User: An aspartate on one strand of my target, a bacterial DUF2283 domain-containing protein, is modelled with an arginine and tyrosines from a 64-residue minibinder gathered around it. What does this site ask of a binder?

The target sequence is MRLLYDEHGDVLDVFFTEHESEVAKAGYELRKGIVLYLTAKMLPAQLTLVNYHRLTQLPAIHFDELAAHSGQIRKKLLRVVSTPPLSAILRIDPKTNYGHIMSPALLDVCVA

The starting design is MSPAEERKEVAEFMFREVKESGNENMKRYFKYYLEHYIRNYADAETEDGKELFAFFKSLLAEVN

The predicted pose of the binder on its target:
């Protein structure tokens, strides 16, 4: 897992693939400013968070775009976000679609 | 590779994915991403920051 944080823009990109051969095929917005990119096999490729530091300070975030998905797409998205590596970054209640962003201390120290 | 160059590569990847997919939701998100960067880099004082500002503006013009 590789992190790219832009302090000036407060945008975090998280890359889960080491090689470009595992290219992201589709992006799924979970809420405004948070997009999960998946491979053709529905495996995590990249997560982008706009206003990352600001989001980590909120006690609860409504993942309204995730809530708007249904059927097989929603099942697949929920599985991805509830398992490693995504579960280390996002914690989302599938019943309410409220959650929060995990703020790992190493990320804050390394980026700052 | 410099941080500014890496930022451009990430944005170009996103731009390519929007163009290839034709996905309107990804286009809406990418526009928000670009507008966010344009807003935050408008006051950039470094040469790299000014270059990124101009770059993000050019991408927004092309995605429309």
């Amino acid at each position: 897992m590789r992190l790219l944080y832009d302090e000036h823009g407060d945008v975090l990109d998280v890359f889960f693939t080491e090689h470009e051969s595992e290219v992201a095929k589709a992006g799924y917005e979970l809420r405004k400013g948070i997009v999960l990119y998946l491979t053709a096999k529905m495996l995590p490729a990249q997560l982008t968070l706009v206003n990352y530091h600001r989001l980590t300070q909120l006690p609860a975030i409504h993942f309204d775009e995730l809530a708007a998905h249904s059927g097989q797409i929603r099942k697949k998205l929920l599985r991805v976000v509830s398992t490693p590596p995504l579960s280390a970054i996002l914690r989302i209640d599938p019943k309410t679609n409220y959650g929060h962003i995990m703020s790992p201390a190493l990320l804050d120290v390394c980026v700052a | 590779m410099s941080p500014a160059e890496e930022r451009k590569e990430v944005a170009e990847f996103m731009f390519r994915e929007v163009k290839e997919s034709g996905n309107e939701n990804m286009k809406r998100y990418f526009k928000y991403y670009l507008e966010h960067y344009i807003r935050n880099y408008a006051d950039a004082e470094t040469e790299d920051g000014k270059e990124l500002f101009a770059f993000f503006k050019s991408l927004l013009a092309e995605v429309n």

Expert: That is the target's Asp6, which forms a salt bridge with binder Arg7 and hydrogen bonds with binder Tyr37 and Tyr41. The binder's first two helices lie across the target's strands and neighbouring loops. All structures and outcomes here come from computation, not from experiment. Each step is compared with the template, the best design so far.

User: What comes of tyrosine 32 to leucine with tyrosine 33 to methionine, in helix 2?

Expert: The pair is predicted to be strongly deleterious. In the template, Tyr32 rests on the target's Lys32, Gly33 and Val50, and Tyr33 on its Thr48. The variant has no reliable pose, perhaps because aliphatic chains cannot replace the broad rings.

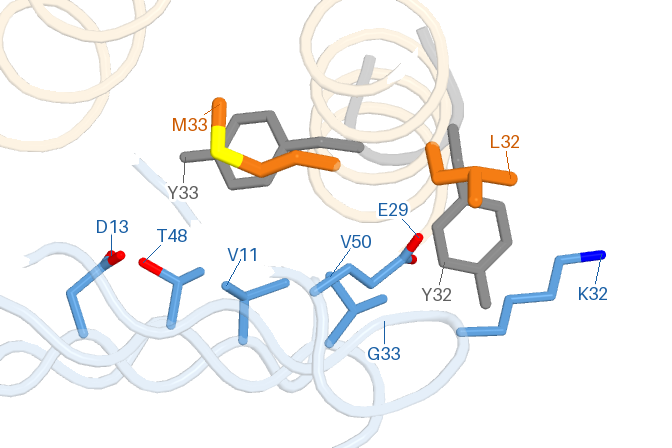
Tyrosine 32 to leucine and tyrosine 33 to methionine, overlaid on the template's pose near target Lys32, Thr48 and Val50, with old side chains gray, new ones orange and target residues blue. Here and below, any dashes link polar atoms that lie close in one sampled model; a bond that most other predictions lack is treated as absent in the text.

User: And phenylalanine 13 to methionine in helix 1, with arginine 28 to tyrosine in helix 2?

Expert: This scores below the template. Binder Phe13 touches target Ala24, while binder Arg28 pairs with target Glu29 and Glu65. A ring and a positive charge go together, and with no dependable pose their effects cannot be separated.

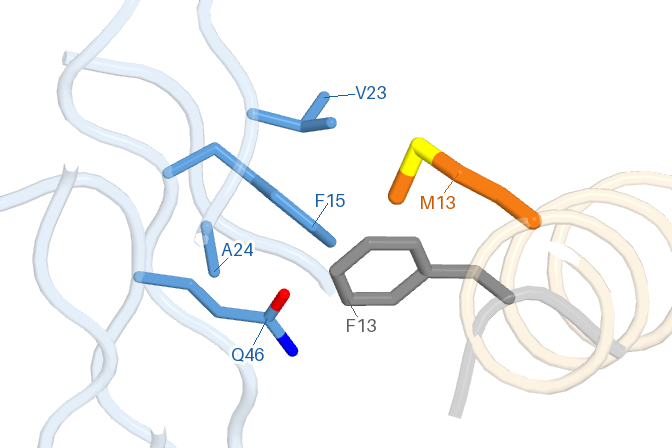
Phenylalanine 13 to methionine, near target Phe15, Val23 and Ala24.

User: What about glutamate 6 to leucine and valine 10 to tyrosine, both in helix 1?

Expert: They are predicted to diminish binding sharply. Binder Glu6 has a salt bridge to target Arg2 and leans on Leu4, while binder Val10 only grazes the target around Phe15. The variant cannot be placed with confidence. Leucine cannot pair with arginine, and tyrosine may be too bulky here.

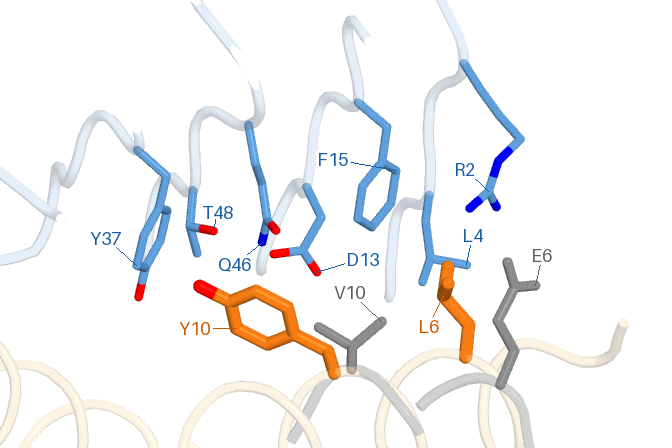
Glutamate 6 to leucine and valine 10 to tyrosine, overlaid on the template's pose near target Arg2, Leu4 and Phe15.

User: How does valine 10 to alanine fare with tyrosine 37 to phenylalanine, in helix 2?

Expert: It scores far above the template and replaces it. Binder Ala10 packs against target Phe15, and binder Phe37 stays on target Asp6 and Val11 without the old hydrogen bond. Along helix 1, Met14 now meets target Gln46, Glu17 bonds to the backbone of target Ala24, and Ser21 reaches target Lys25, although Phe13 leaves Ala24. Trimming both side chains may let the helices settle closer, but neither substitution can be credited alone.

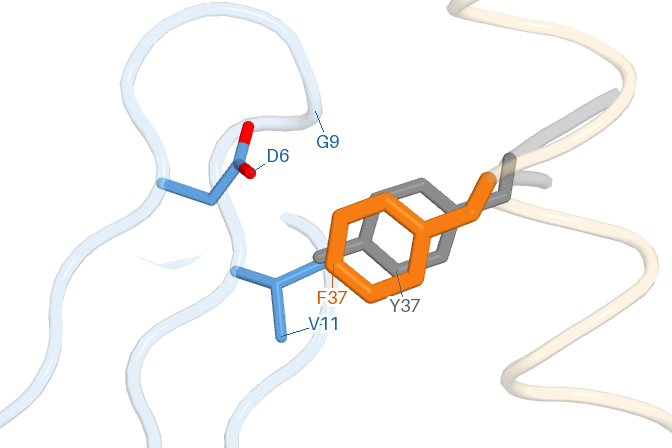
Tyrosine 37 to phenylalanine, near target Asp6, Gly9 and Val11.

User: What do tyrosine 29 to histidine and asparagine 40 to valine do in helix 2?

Expert: Their predicted effect is deleterious. Binder Tyr29 spans the target's Gly27, Tyr28, Glu29 and Val35, whereas histidine keeps only Glu29 and Val35. Binder Val40 retains asparagine's backbone hydrogen bond to target His8, so the smaller ring at 29 seems the likelier cause.

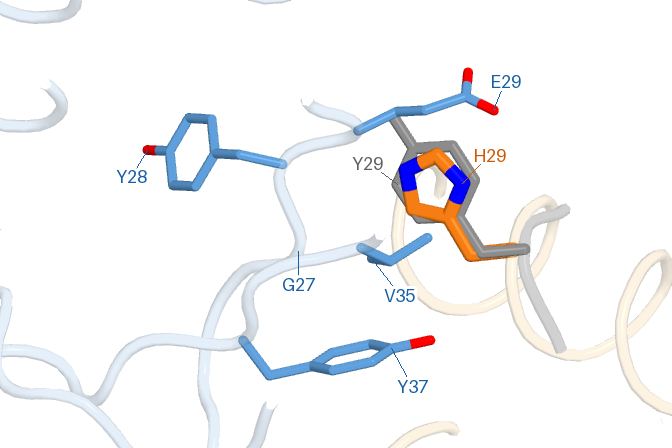
Tyrosine 29 to histidine, near target Gly27, Tyr28, Glu29 and Val35.

User: And in the binder's loops, asparagine 23 to aspartate with aspartate 43 to glutamate?

Expert: The variant falls far below the template. Binder Asn23 only brushes target Lys25 to Gly27, and Asp43 only brushes target His8. The binder now adopts a different pose, with Asp23 hydrogen-bonded to target Tyr98 and Glu43 making no stable contact. The faint original contacts do not explain so large a change.

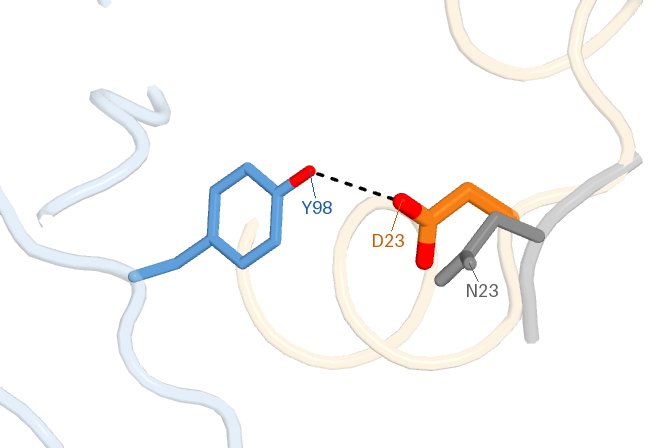
Asparagine 23 to aspartate near target Tyr98, with the old binder overlaid on the new pose.

User: What follows from arginine 7 to glycine, in helix 1, and tyrosine 29 to glutamine?

Expert: A large deleterious effect is predicted. In the current template, Arg7 lies on target Leu4 and forms salt bridges with Asp6 and Asp13. Glycine offers no charge and tends to loosen helices, while glutamine lacks the flat face binder Tyr29 lays on the target. No trustworthy pose emerges, and either loss could be responsible.

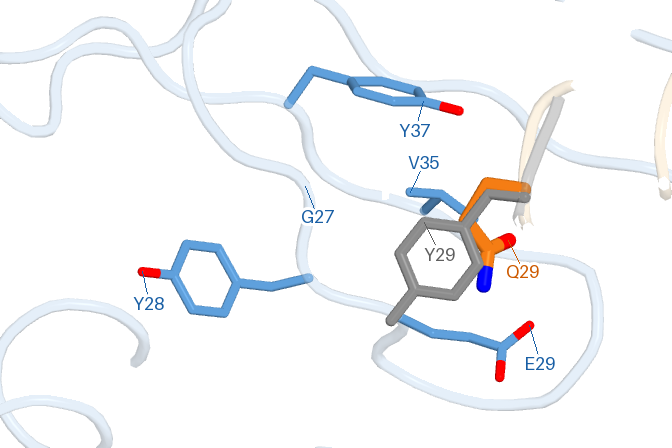
Tyrosine 29 to glutamine, overlaid on the template's pose near target Gly27, Tyr28 and Val35.

User: How about serine 21 to aspartate, in helix 1, with phenylalanine 37 to aspartate?

Expert: Predicted binding diminishes greatly. Binder Ser21 touches target Lys25, and binder Phe37 covers target Asp6 and Val11. The new pose is uncertain, but aspartate at 37 would put a negative charge beside another carboxylate and a nonpolar valine, a plausible mismatch.

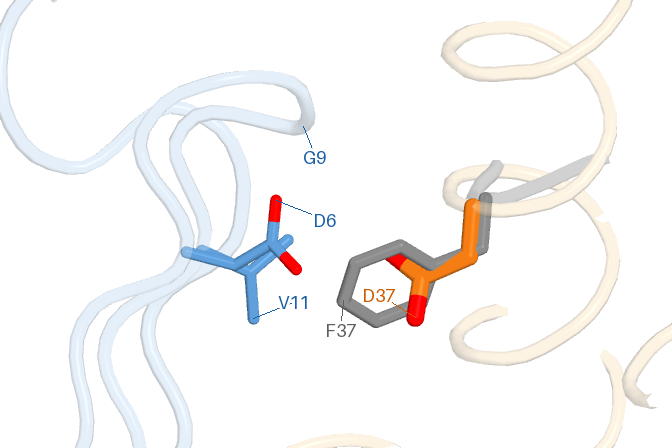
Phenylalanine 37 to aspartate, overlaid on the template's pose near target Asp6 and Val11.

User: What about tyrosine 41 to glycine, in helix 2, with aspartate 43 to serine?

Expert: These score well below the template, by a large margin. Binder Tyr41 hydrogen-bonds to target Asp6 and packs against Asp6 and His8, none of which a glycine side chain can do. The variant finds no convincing pose. Since binder Asp43 hardly meets the target, I suspect the missing tyrosine.

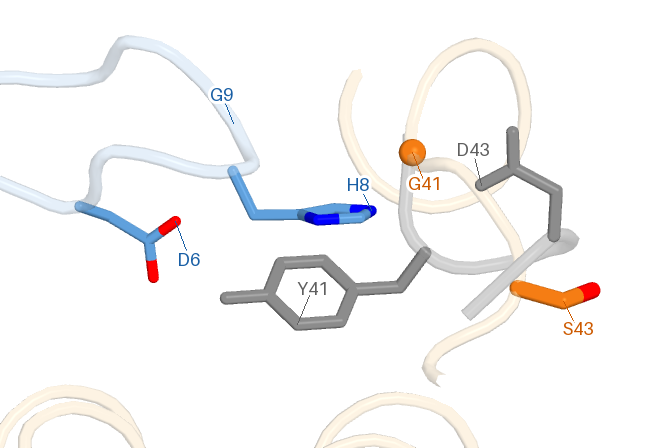
Tyrosine 41 to glycine and aspartate 43 to serine, overlaid on the template's pose near target Asp6 and His8.

User: And tyrosine 29 to leucine with tyrosine 33 to histidine?

Expert: The combination is predicted to be highly deleterious. Binder Leu29 loses target Tyr28. Binder Tyr33 covers target Val11, Asp13 and Thr48 and hydrogen-bonds to Asp13, but histidine touches just Val35 and Thr48, probably being too short for that bond. Binder Tyr32 also leaves target Val50, and new contacts from binder Met14 and Asn25 do not compensate.

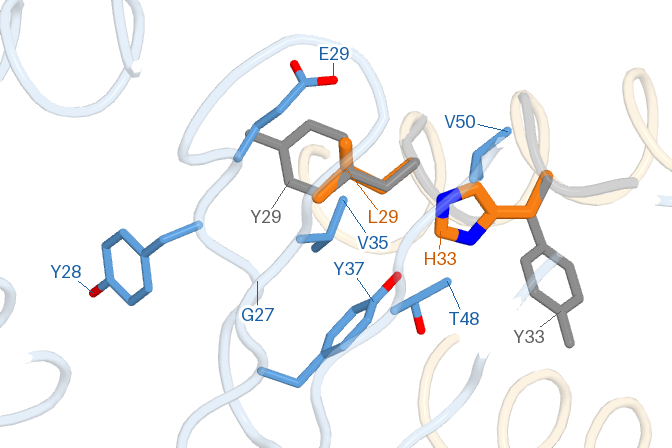
Tyrosine 29 to leucine and tyrosine 33 to histidine, near target Tyr28, Val35 and Thr48.

User: What happens with glutamate 17 to glutamine, in helix 1, and asparagine 40 to lysine?

Expert: This step is predicted to boost binding, and it becomes the template. Binder Gln17 keeps the hydrogen bond to the backbone of target Ala24, adds packing on Val23 and bonds to Gln46, perhaps because an amide can both donate and accept. Binder Lys40 meets target His8 and Gly9 as asparagine does. The visible gain is at 17, though the pair leaves the cause open.

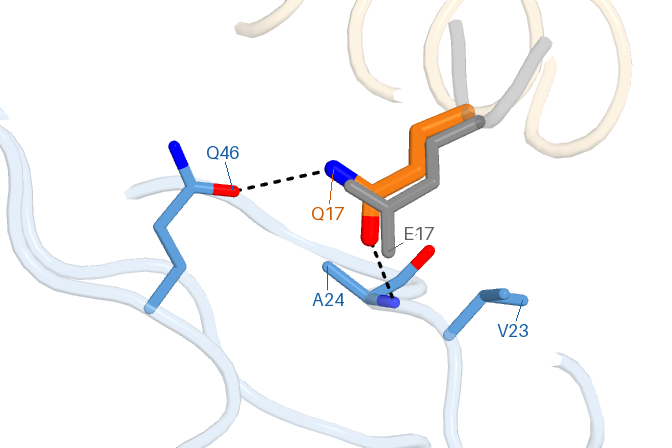
Glutamate 17 to glutamine, near target Val23, Ala24 and Gln46.

User: How does tyrosine 32 to arginine do with aspartate 43 to glutamate?

Expert: It is predicted to be neutral, so the template stays. Binder Arg32 trades packing on target Lys32 and Val50 for a salt bridge to Glu29, apparently an even exchange, and binder Phe37 loses target Gly9. Binder Glu43 again has no lasting contact, and its tolerance here suggests Asp23 drove the earlier change of pose.

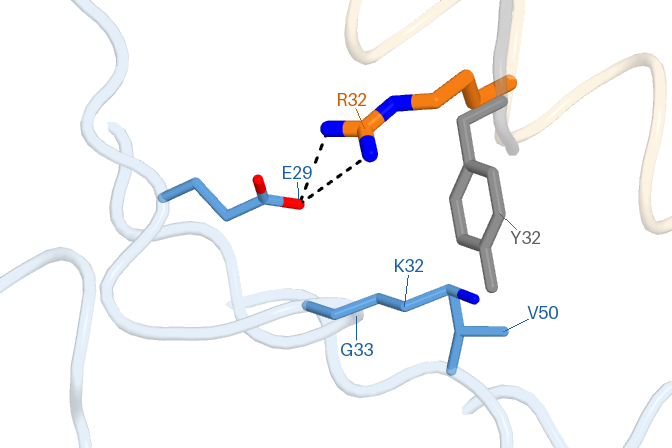
Tyrosine 32 to arginine, near target Glu29, Lys32 and Val50.

User: What about glutamate 6 to alanine with alanine 10 to serine?

Expert: The result scores below the template. Binder Ala6 scarcely reaches target Leu4, where glutamate packs, and Ser10 sits lightly near target Leu4, Asp13 and Phe15. Binder Phe13 also loses target Phe15, and Tyr33 loses its bond and packing with target Asp13. A hydroxyl at 10 may disturb that neighbourhood, or the shorter residue 6 may give less support.

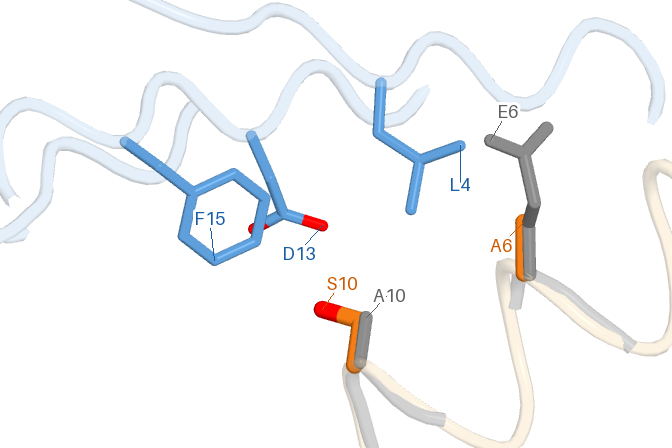
Glutamate 6 to alanine and alanine 10 to serine, near target Leu4, Asp13 and Phe15.

User: And glutamine 17 to histidine with phenylalanine 37 to tyrosine?

Expert: A steep drop in binding is predicted, with no credible pose. Histidine may be too rigid to reach target Ala24 and Gln46 as binder Gln17 does. Binder Tyr37 returns a hydroxyl to the patch around target Asp6 and Val11, but the starting design accommodates that, so it may not be the whole explanation.

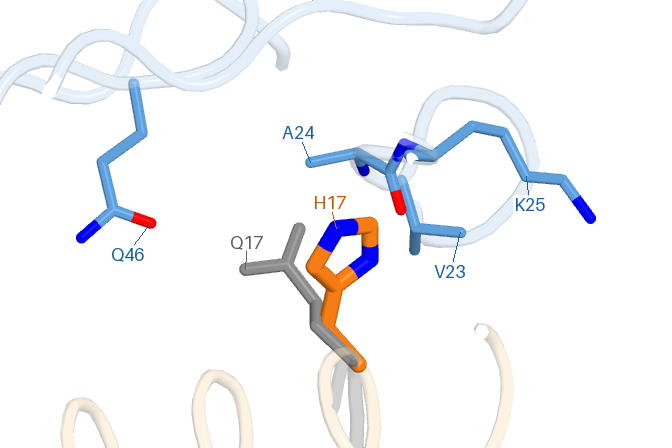
Glutamine 17 to histidine, overlaid on the template's pose near target Val23, Ala24 and Gln46.

User: What of methionine 14 to phenylalanine, in helix 1, with tyrosine 29 to leucine?

Expert: It lands far below the template. Binder Phe14 contacts target Tyr37 instead of Gln46, and Leu29 gives up target Gly27 and Tyr28. Binder Gln17 loses its bond to Gln46, and Phe13 and Tyr33 lose packing, despite a new salt bridge from binder Arg28 to target Glu29. Both helices appear less well seated.

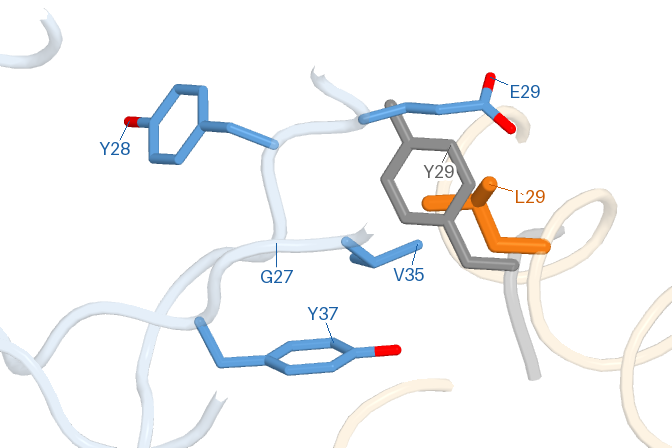
Tyrosine 29 to leucine, near target Gly27, Tyr28, Glu29 and Val35.

User: How do asparagine 23 to tryptophan and tyrosine 29 to histidine fare?

Expert: They are predicted to diminish binding severely. Binder Trp23 settles on target Ala26 and Gly27, but His29 again misses Gly27 and Tyr28. Binder Gln17 loses its packing on target Ala24 and its bond to Gln46, and Ser21 leaves target Lys25. The bulky indole may push the end of helix 1 away.

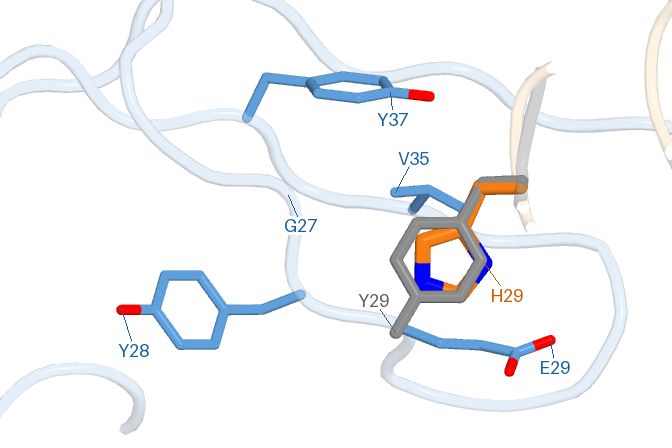
Tyrosine 29 to histidine, near target Gly27, Tyr28, Glu29 and Val35.

User: What about lysine 40 to glutamate, with glutamate 62 to lysine in helix 3?

Expert: The prediction is neutral, and the template is kept. Binder Glu40 preserves the backbone hydrogen bond to target His8 and the packing on Gly9, so charge seems to matter little there. Binder residue 62 stays out of steady contact in either form.

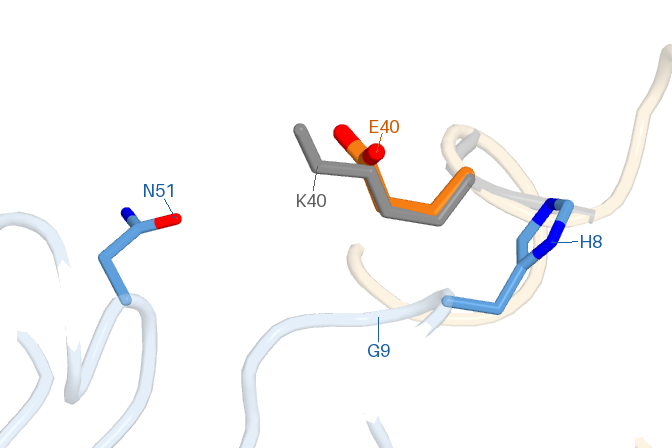
Lysine 40 to glutamate, near target His8, Gly9 and Asn51.

User: And phenylalanine 13 to arginine with lysine 40 to glycine?

Expert: This pair is predicted to be deleterious. Binder Arg13 exchanges nonpolar packing on target Phe15 and Val23 for a hydrogen bond to Thr17. Binder Gly40 only skims target His8 and Gly9 and loses the backbone bond, possibly because glycine loosens the helix. Binder Gln17, Ser21 and Tyr29 also shed contacts, while Met14 and Tyr32 gain some.

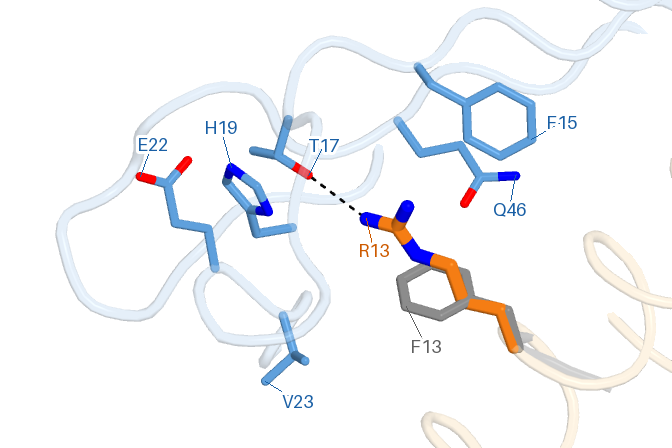
Phenylalanine 13 to arginine, near target Phe15, Thr17 and Val23.

User: What comes of glutamine 17 to asparagine and lysine 40 to arginine?

Expert: They score level with the template, which stays. The shorter binder Asn17 loses the hydrogen bonds to target Ala24 and Gln46, while binder Arg40 adds packing on target His8 and a bond to its backbone. The changes may cancel, or the bonds at 17 may matter less than they appear to.

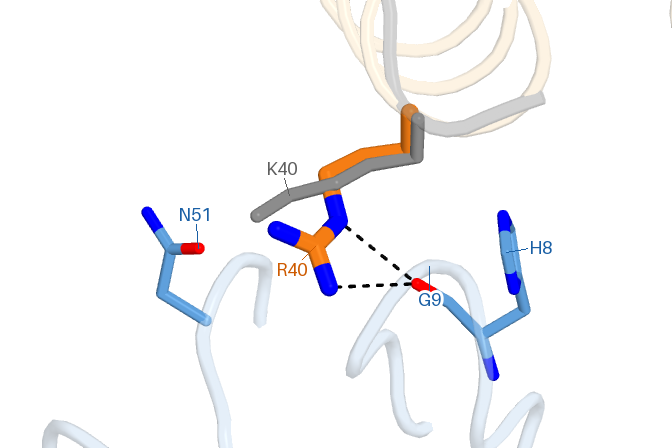
Lysine 40 to arginine, near target His8, Gly9 and Asn51.

User: Which design comes out best, and what does this target want?

Expert: The best carries valine 10 to alanine, glutamate 17 to glutamine, tyrosine 37 to phenylalanine and asparagine 40 to lysine. It scores far above the start, with a confidently predicted interface.

Its sequence is MSPAEERKEAAEFMFRQVKESGNENMKRYFKYYLEHFIRKYADAETEDGKELFAFFKSLLAEVN

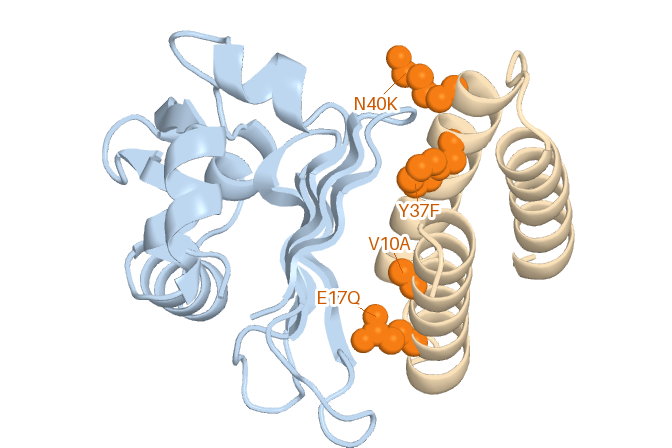
The whole final complex, with the target pale blue, the binder pale orange and side chains that differ from the start as orange spheres.

Because substitutions come in pairs, each preference is an inference. On helix 2, the predictions favor an aromatic face: Tyr29 across target Gly27 to Glu29 and Val35, Tyr33 reaching target Asp13, Phe37 over target Val11, and Tyr41 bonding to target Asp6. On helix 1, they favor Arg7 beside the target's aspartates, Glu6 against target Leu4, a small nonpolar Ala10, Phe13 on target Phe15 and Val23, and Met14 and Gln17 near target Gln46.

There appears to be more freedom at binder position 32, which accepts arginine, and at 40, where lysine, glutamate and arginine all keep the backbone bond. The predictions argue against replacing the tyrosines at 29, 33 and 41 with smaller residues, adding bulk at 10, 14 or 23, placing aspartate at 23 or 37, and putting glycine into the contacting helices.